Biochemist: The target is 4a-hydroxytetrahydrobiopterin dehydratase from Kazachstania, and the binder is a 66-residue minibinder.
Target sequence: MYNKSLRVNAVKVGLKEVKGLLVDNAPLSQWQIRNNDSNLVRECTFKTFEQTWGFLTQVSMRAHLWGHHPTVTTTYNKVRIELTTHDIANDSTDLSNCGAISDIDIKLAKQIEKYLELYKSEE
Starting binder: GEALEKIKKEVRELIEELEKKDVSPILREIFKMFEYNMENAEDDEDEEKMFQMEKEFLEQLLKQYQ

This is the structural model for those sequences.
Amino acid sequence: MYNKSLRVNAVKVGLKEVKGLLVDNAPLSQWQIRNNDSNLVRECTFKTFEQTWGFLTQVSMRAHLWGHHPTVTTTYNKVRIELTTHDIANDSTDLSNCGAISDIDIKLAKQIEKYLELYKSEE
Amino acid sequence: GEALEKIKKEVRELIEELEKKDVSPILREIFKMFEYNMENAEDDEDEEKMFQMEKEFLEQLLKQYQ
């Protein structure tokens, strides 16, 4: 079940603040804003299929714990993760095609970067 | 604290038992990620819940090797 109580606590983050997190040397510098400023996107490539699924397993468990599930696309050793929060575009009447970037999206993105640190040190 | 370190120990012991089995390379990488998370986890309730989820996963997995 989608967690409605987290939506009450989910807060849209302004684009200026989000962009500040993506600048060089910032926590989300390898993320991109896409889909009319509604999505955070991360693409990564692993050395092996095993590493890919080690990573995805941990991401999936964290996402489920926090009740906030990303869109994940994967082929072999490549992964694309898309984060957005639906139903928080306030005063946006019929925005059925839009989510927004929320504090929960940013929180999960930062956690994903922590998981990616394992593979950086292996080089 | 003390509750977090107890659940980490339980998770570590389950991984050690499973590593004695002929488990797939994907599972070995999953265990590596669990160990990495234990070394880098903050001491808060979310991390305790993560490790409880990991414990339950490992317990179910170990049953397949009995």
């Amino acid at each position: 079940m989608y967690n409605k109580s987290l939506r009450v606590n989910a807060v849209k983050v302004g684009l200026k603040e989000v962009k500040g997190l993506l600048v060089d040397n910032a926590p989300l510098s390898q993320w991109q804003i896409r889909n009319n400023d509604s999505n955070l996107v991360r693409e990564c490539t692993f050395k092996t299929f095993e590493q890919t699924w080690g990573f995805l397993t941990q991401v999936s468990m964290r996402a489920h714990l926090w009740g906030h599930h990303p869109t994940v696309t994967t082929t072999y050793n490549k992964v694309r993760i898309e984060l957005t929060t639906h139903d928080i575009a306030n005063d946006s009447t019929d925005l059925s095609n839009c989510g927004a970037i929320s504090d929960i999206d940013i929180k999960l993105a930062k956690q994903i970067e922590k998981y990616l640190e394992l593979y950086k040190s292996e080089e | 604290g003390e509750a977090l370190e107890k659940i980490k120990k339980e998770v570590r012991e389950l991984i050690e038992e499973l590593e004695k089995k002929d488990v797939s390379p994907i599972l070995r990488e999953i265990f590596k990620m669990f160990e990495y998370n234990m070394e880098n986890a903050e001491d808060d309730e979310d991390e305790e819940k993560m490790f409880q989820m990991e414990k339950e996963f490992l317990e179910q997995l170990l049953k397949q090797y009995q």
Everything said here about binding is computed, and none of it has been measured. The first candidate carries Ile26→Tyr + Phe34→Glu on helix 2 of the binder and Glu54→Leu on helix 3. Is it predicted to bind the target worse than the parent, our running best?

Structural biologist: Yes, far worse, so the parent stays. In the parent, Ile26 packs against the target's Phe49 and Glu50, Phe34 against its Gln58 and Met61, and Glu54 hydrogen-bonds to Gln58. The model finds no trustworthy pose for the candidate, so the new contacts can't be read. One likely problem is the charge that Phe34→Glu brings to a greasy contact with Met61, but the three substitutions aren't separated.

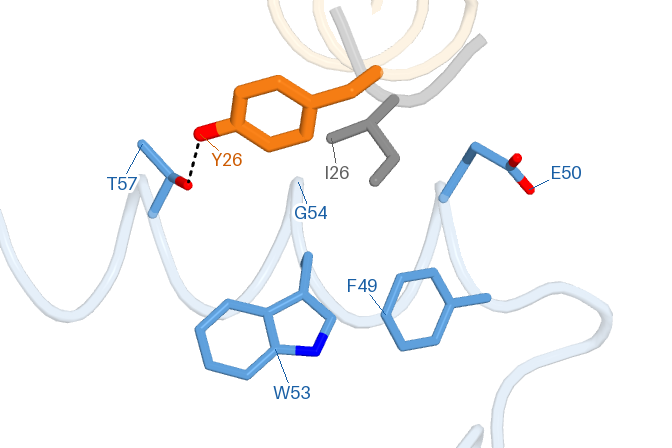
Ile26→Tyr, with the old side chain in gray, the new one in orange, and the target's Phe49, Glu50, Trp53, Gly54 and Thr57 in blue. Dashes in these pictures mark polar contacts in a single prediction; the text counts only contacts that most of the models share.

Biochemist: Next, Ile30→Gln + Lys32→Ala, both on helix 2. Is this candidate predicted to bind less or more avidly than the parent?

Structural biologist: Less avidly, and the parent is kept. Ile30 packs on the target's Thr57; Gln30 still does, and adds a hydrogen bond to it. Lys32 packs on Leu118 and forms a salt bridge with Glu122, whereas Ala32 has no lasting contact. Losing that charge pairing is a plausible cause, though Ile30→Gln may contribute.

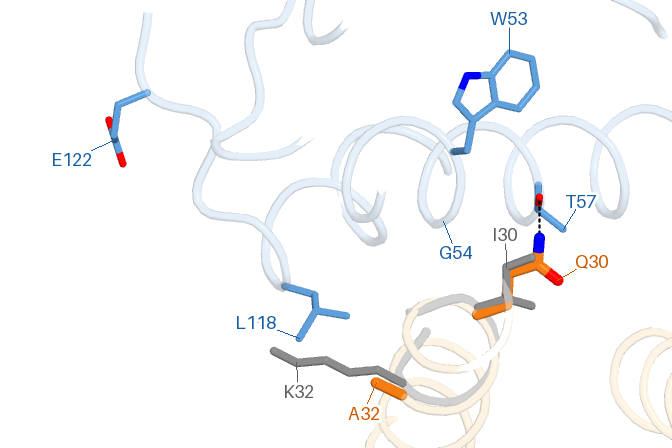
Ile30→Gln and Lys32→Ala, with the target's Trp53, Gly54, Thr57, Leu118 and Glu122.

Biochemist: Met50→Trp is a single substitution on helix 3. Tag its predicted binding: better, worse or tie?

Structural biologist: Worse, by a wide margin, so the parent stands. Met50 packs on the target's Met61, Arg62 and Leu65. With Trp50 the prediction settles on no reliable pose. As this is the only change, the loss belongs to it; I infer that the site has trouble taking so large a ring system.

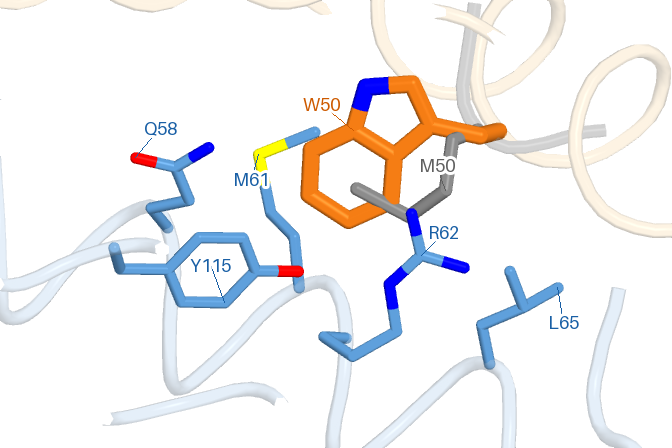
Met50→Trp, with the target's Gln58, Met61, Arg62, Leu65 and Tyr115.

Biochemist: Now Glu29→Arg + Tyr36→Trp on helix 2, with Asp46→Gln on helix 3. Does this candidate weaken or strengthen the predicted association with the target?

Structural biologist: It weakens it greatly, and the parent remains. Glu29 packs on the target's Glu50 and Gln51 and hydrogen-bonds to Tyr119, although it also lies near the like-charged Glu122. Tyr36 hydrogen-bonds to the backbone of Lys114 and packs on Glu117 and Leu118; Asp46 hydrogen-bonds to Trp66. The candidate's pose is too uncertain to show which of these fail. Arg29 should suit Glu122 on charge alone, yet that doesn't rescue the trio.

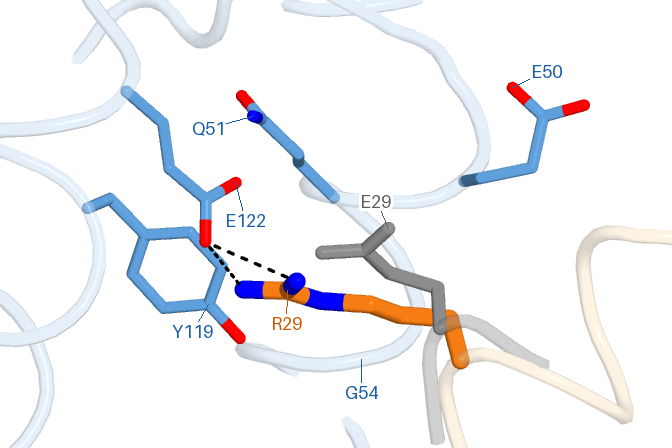
Glu29→Arg, with the target's Glu50, Gln51, Gly54, Tyr119 and Glu122.

Biochemist: Consider Ile30→Leu + Phe34→Pro on helix 2 and Glu47→Met on helix 3. Is it predicted to be a worse binder than the parent?

Structural biologist: Yes, it is worse, and it isn't carried forward. Leu30 keeps the packing on the target's Thr57, but Pro34 loses Phe34's hold on Gln58 and Met61. Met47 only grazes Arg62, where Glu47 had a salt bridge. Ile26 and Met33 pick up some new packing, while Glu29 loses its hydrogen bond to Tyr119. The lost aromatic side chain and the lost charge pair are both candidate causes.

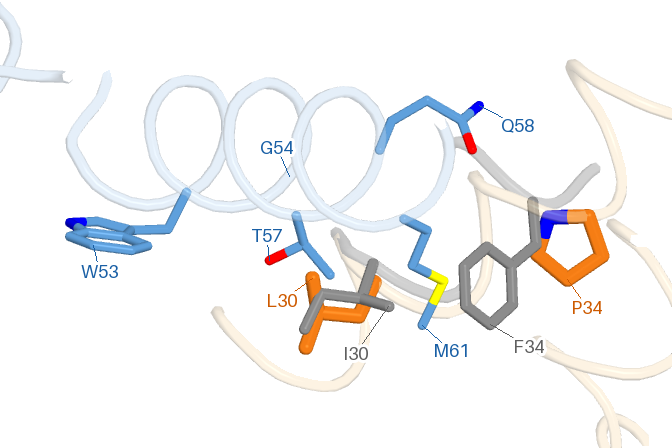
Ile30→Leu and Phe34→Pro, with the target's Trp53, Gly54, Thr57, Gln58 and Met61.

Biochemist: Take Glu29→Gln on helix 2 with Met50→Leu on helix 3. Would you expect less or more avid binding than the parent's?

Structural biologist: Less avid, by prediction, so the parent holds. Gln29 still packs on the target's Glu50 and Gln51 but lacks the hydrogen bond to Tyr119. Leu50 keeps Met61 and Arg62 and loses Leu65. Elsewhere, Met33 loses Tyr115 and Phe34 loses Gln58. Leu is nonpolar like Met but shorter, which may explain the lost reach; the pair can't be untangled.

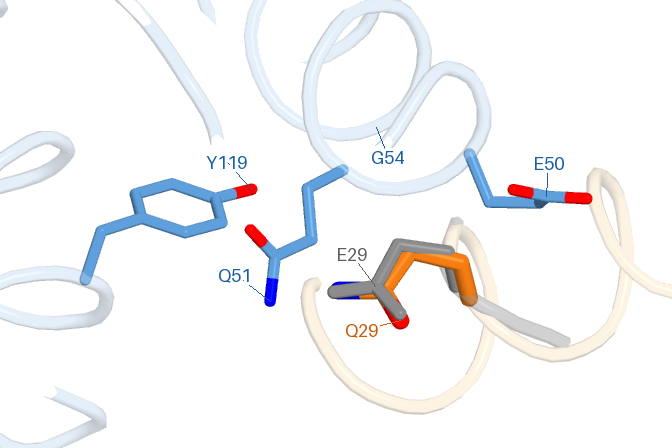
Glu29→Gln, with the target's Glu50, Gln51, Gly54 and Tyr119.

Biochemist: Glu29→Leu + Tyr36→Gln, both on helix 2: better, worse or tie in predicted binding?

Structural biologist: Worse, and far so; the parent is unchanged. Glu29's polar link to the target's Tyr119 and Tyr36's packing on Glu117 and Leu118 are both put at risk, but the model gives no dependable pose to check. Leu29 can't replace a side-chain hydrogen bond, and Gln36 is a polar group offered to Leu118. Either could matter.

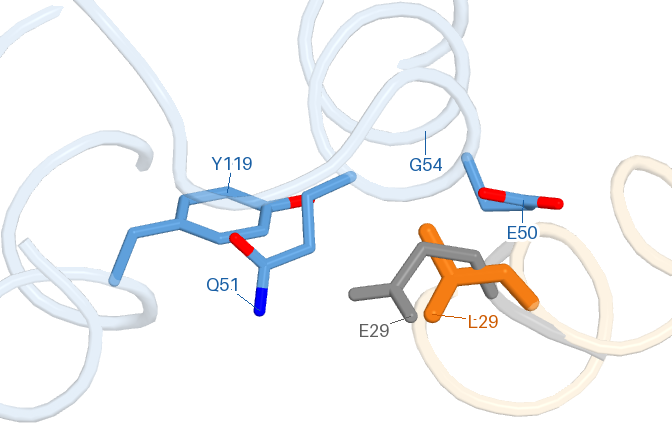
Glu29→Leu, with the target's Glu50, Gln51, Gly54 and Tyr119.

Biochemist: What of Glu29→Lys + Ile30→Leu, neighbors on helix 2? Does the pair weaken or strengthen the predicted association?

Structural biologist: It weakens it severely, and the parent stays. Again the computed pose can't be trusted, so the fate of Glu29's contacts with the target's Glu50, Gln51 and Tyr119, and of Ile30's with Thr57, is unknown. Lys29 would swap a like charge near Glu122 for an opposite one, so simple charge counting doesn't account for this result.

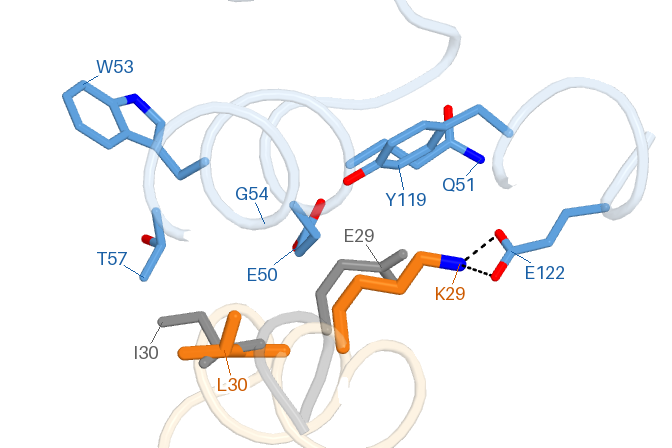
Glu29→Lys and Ile30→Leu, with the target's Glu50, Gln51, Trp53, Gly54, Thr57, Tyr119 and Glu122.

Biochemist: Glu42→Asp lies in a loop of the binder. Is this candidate predicted to bind worse than the parent?

Structural biologist: No, it is about equivalent, and the parent is retained. Glu42 has no lasting contact with the target, and Asp42 makes only a slight one with Lys114. The negative charge is kept, and a small change at the margin of the interface plausibly counts for little.

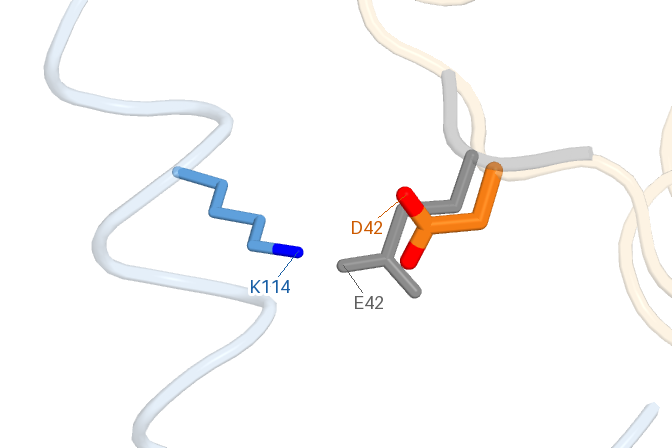
Glu42→Asp, with the target's Lys114.

Biochemist: Tyr36→Met now stands alone on helix 2. Is it predicted to bind less or more avidly than the parent?

Structural biologist: About equally avidly, so the parent is kept. Tyr36's hydrogen bond to the backbone of the target's Lys114 disappears, and Met36 just touches Leu118. Phe34 gains packing on Thr57, while Ile26 loses Glu50 and Glu29 loses its hydrogen bond to Tyr119. I infer that the Tyr36 hydroxyl isn't essential here.

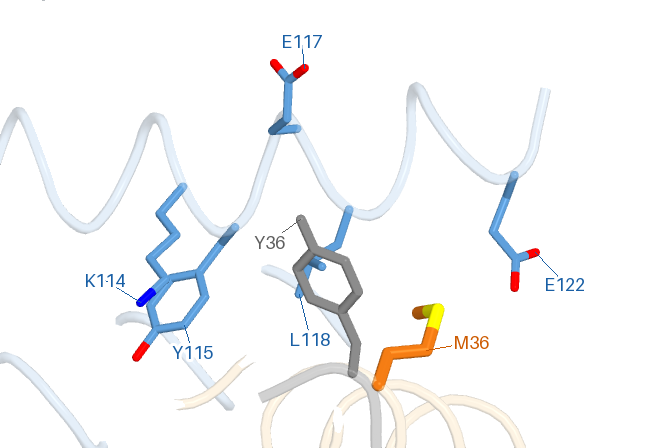
Tyr36→Met, with the target's Lys114, Tyr115, Glu117, Leu118 and Glu122.

Biochemist: Lys32→Arg + Asn40→Lys, both on helix 2. How do you tag the predicted binding: better, worse or tie?

Structural biologist: Better, so this candidate becomes the parent. Arg32 keeps both the packing on the target's Leu118 and the salt bridge with Glu122, as expected from its matching positive charge. Lys40, like Asn40, has no lasting contact. Asn37 gains packing on Tyr115 and Met33 loses Gly54. These modest shifts don't explain the gain, nor say which substitution brings it.

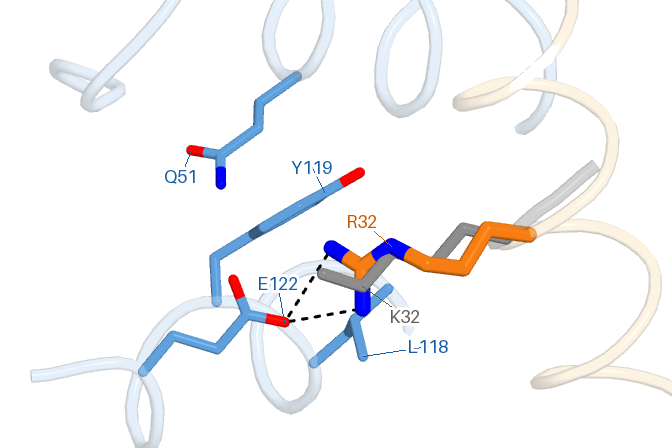
Lys32→Arg, with the target's Gln51, Leu118, Tyr119 and Glu122.

Biochemist: On that new parent, helix 2 receives Pro25→Gly + Tyr36→Phe + Asn37→Ser. Is the predicted association weakened or strengthened?

Structural biologist: Strengthened, and the trio is carried forward. Gly25 has only a faint contact with the target's Glu50, where Pro25 packed. In this parent Tyr36 packs on Leu118 alone; Phe36 packs on Glu117 as well. Ser37 trades Asn37's packing on Tyr115 for a hydrogen bond to Gln58, which Met50 now also packs against. A nonpolar ring suits Leu118, but the credit is shared among three substitutions.

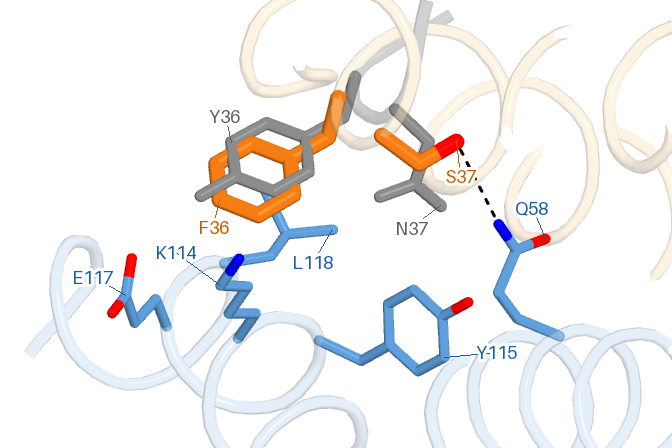
Tyr36→Phe and Asn37→Ser, with the target's Gln58, Lys114, Tyr115, Glu117 and Leu118.

Biochemist: Ile30→Phe on helix 2 is joined by Glu47→Phe on helix 3. Is this candidate predicted to be worse than the parent?

Structural biologist: Yes, far worse, so the parent stays. Phe30 actually gains contacts, packing on the target's Trp53 and Gly54 as well as Thr57. But Phe47 replaces a salt bridge with Arg62 by a passing touch, and Ser37 loses its hydrogen bond to Gln58. An uncharged ring can't pair with Arg62, which may be part of the cost. More packing at one position doesn't guarantee a better prediction.

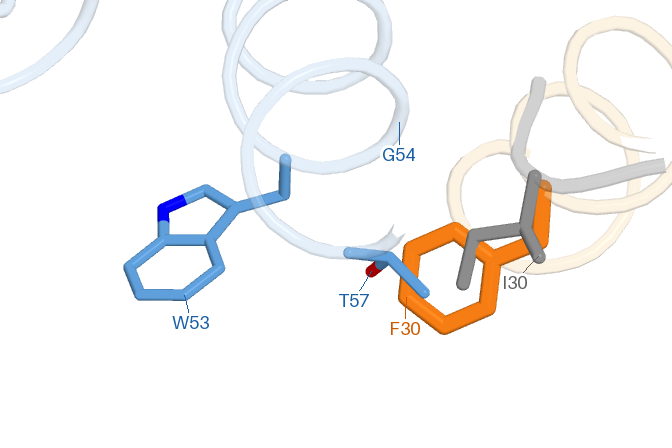
Ile30→Phe, with the target's Trp53, Gly54 and Thr57.

Biochemist: Met33→Ala is a lone substitution in the middle of helix 2. Less or more avid than the parent, by prediction?

Structural biologist: More avid, and Ala33 joins the parent. That is surprising from the contacts: Met33 packs on the target's Phe55, Gln58, Tyr115, Leu118 and Tyr119, while Ala33 keeps only Gln58, adding a hydrogen bond to it from its own backbone. Phe34 gains Thr57, but Glu29 and Glu54 lose hydrogen bonds to Tyr119 and Gln58, and Met50 loses Gln58. The contact list doesn't explain the gain, though the substitution clearly earns it.

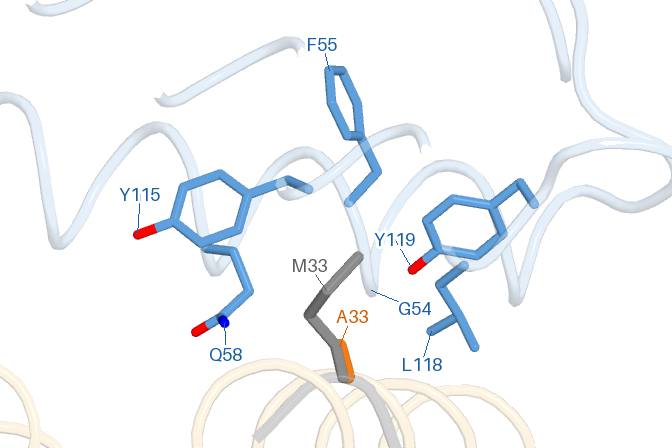
Met33→Ala, with the target's Gly54, Phe55, Gln58, Tyr115, Leu118 and Tyr119.

Biochemist: Glu56→Met + Phe57→Met lie toward the end of helix 3. Better, worse or tie in predicted binding?

Structural biologist: Essentially a tie, so the parent is retained. Glu56 has no lasting contact, and Met56 merely brushes the target's Met1. Residue 57 touches Met61 lightly as either Phe or Met. With so little contact before or after, a small effect is unsurprising.

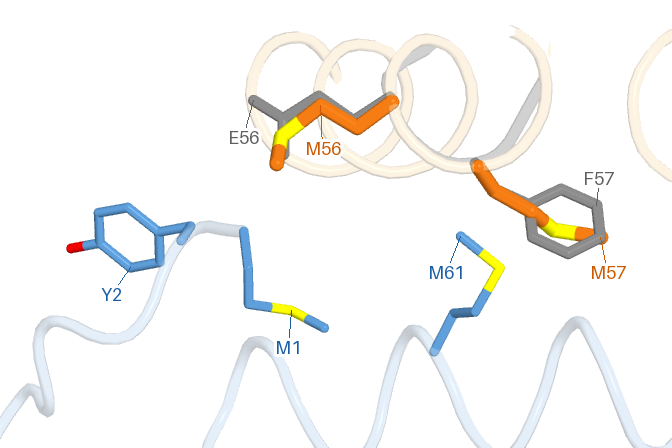
Glu56→Met and Phe57→Met, with the target's Met1, Tyr2 and Met61.

Biochemist: Gly25→Tyr on helix 2 is combined with Met50→Glu + Met53→Ala on helix 3. Does this weaken or strengthen the predicted association?

Structural biologist: It weakens it, and by a lot; the parent stands. Met50 packs on the target's Met61, Arg62 and Leu65, and Met53 on Met61 and Leu65. Glu50 puts a charge into that largely nonpolar patch and Ala53 offers it less surface, which probably hurts. No credible pose emerges, and Tyr25 may share the blame.

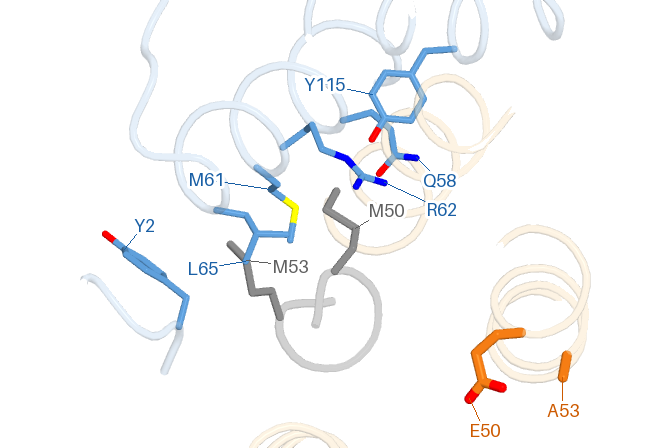
Met50→Glu and Met53→Ala, laid onto the earlier design's pose, with the target's Tyr2, Gln58, Met61, Arg62, Leu65 and Tyr115.

Biochemist: Ile26→Leu + Phe34→Ser on helix 2 come with Glu56→Gly on helix 3. Is the candidate predicted to bind worse than the parent?

Structural biologist: Yes, much worse, and the parent is kept. Leu26 holds the target's Glu50 but loses Phe49. Phe34 packs on Thr57, Gln58 and Met61; Ser34 scarcely meets Gln58. Residue 56 has no lasting contact either way. The binder shifts on the target, Met50 loses Leu65, and Glu54 regains a hydrogen bond to Gln58. Ser is too small and polar to replace Phe's packing, a likely but unproven cause.

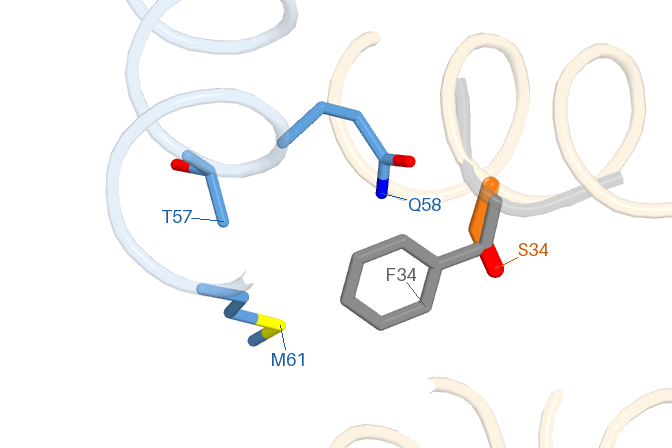
Phe34→Ser, with the target's Thr57, Gln58 and Met61.

Biochemist: Phe36→Met on helix 2 is paired with Met50→Tyr on helix 3. Less or more avid than the parent, by prediction?

Structural biologist: Far less avid, so neither is adopted. Met36 keeps the target's Leu118 but drops Glu117. Tyr50 keeps Met61 and Arg62 but drops Leu65. Lys40 now packs on Leu118 while Arg32 no longer does. The bulkier, more polar Tyr50 may fit poorly, but the pair leaves that open.

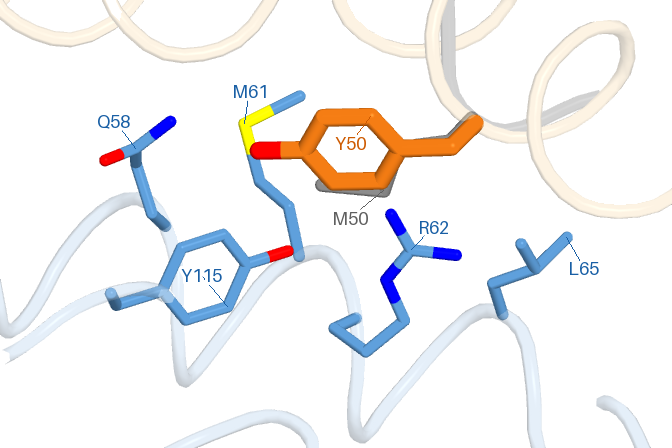
Met50→Tyr, with the target's Gln58, Met61, Arg62, Leu65 and Tyr115.

Biochemist: Glu29→Val + Ser37→Ile on helix 2, with Glu42→Asp in the loop. What tag does its predicted binding get: better, worse or tie?

Structural biologist: Worse, by a large margin, and the parent is unchanged. Glu29 packs on the target's Glu50 and Gln51, Ser37 hydrogen-bonds to Gln58, and Glu42 lightly touches Lys114. The candidate has no pose firm enough to compare. Ile37 can't supply Ser37's side-chain hydrogen bond, one possible reason among several.

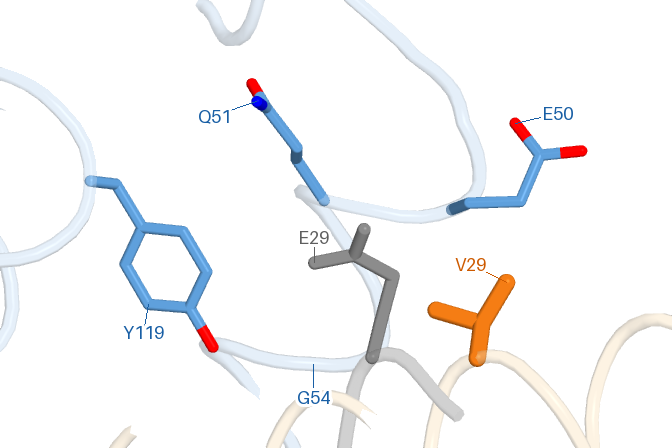
Glu29→Val, with the target's Glu50, Gln51, Gly54 and Tyr119.

Biochemist: Which design stands as the overall best?

Structural biologist: The parent that took up Met33→Ala. It differs from the start by Pro25→Gly, Lys32→Arg, Met33→Ala, Tyr36→Phe, Asn37→Ser and Asn40→Lys, and it is predicted to bind far better than the start.
Final binder: GEALEKIKKEVRELIEELEKKDVSGILREIFRAFEFSMEKAEDDEDEEKMFQMEKEFLEQLLKQYQ

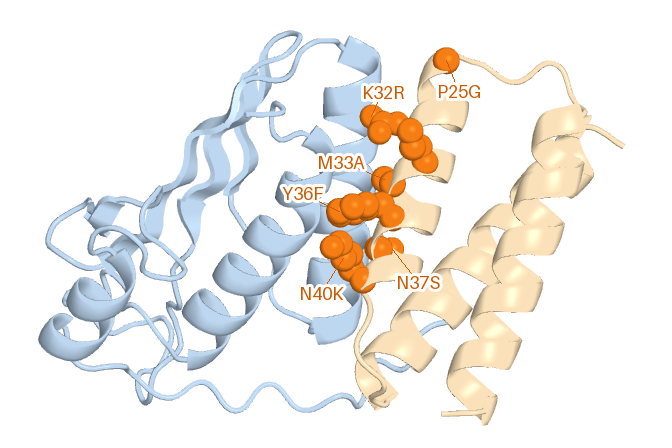
The whole final complex, with the target in pale blue, the binder in pale orange, and the side chains that differ from the start as orange spheres.

Biochemist: So what does this target want from a binder?

Structural biologist: The predictions favor two helices with different jobs. On helix 3, they favor Met at 50, against the target's Met61, Arg62 and Leu65. Trp alone is far worse there, and Leu, Glu and Tyr all appear in losing combinations. Met53 supports the same patch. Acidic residues flank it: Asp46 meets Trp66 and Lys107, and Glu47 pairs with Arg62. Replacing either with an uncharged residue occurs only in losing combinations.

On helix 2, they favor Phe at 34, packing on Thr57, Gln58 and Met61; Glu, Pro and Ser there all come in losing sets. Ile26 and Ile30 are also best left alone, on similarly shared evidence. Position 32 favors a positive charge near Glu122 and Leu118. Position 36 favors a nonpolar side chain: Phe arrives in a winning trio, and Met alone matches Tyr. Small residues do well at 33, where Ala alone helps, and at 37, where Ser is part of a gain.

Glu29 deserves caution. Every replacement tried is in a losing combination, yet its hydrogen bond to Tyr119 can vanish without harm, so its role remains unclear. What to avoid, then, is charge or extra bulk at Met50, lost aromatic packing at Phe34, and judging a substitution by its number of contacts: Met33→Ala loses several and is still predicted to bind better.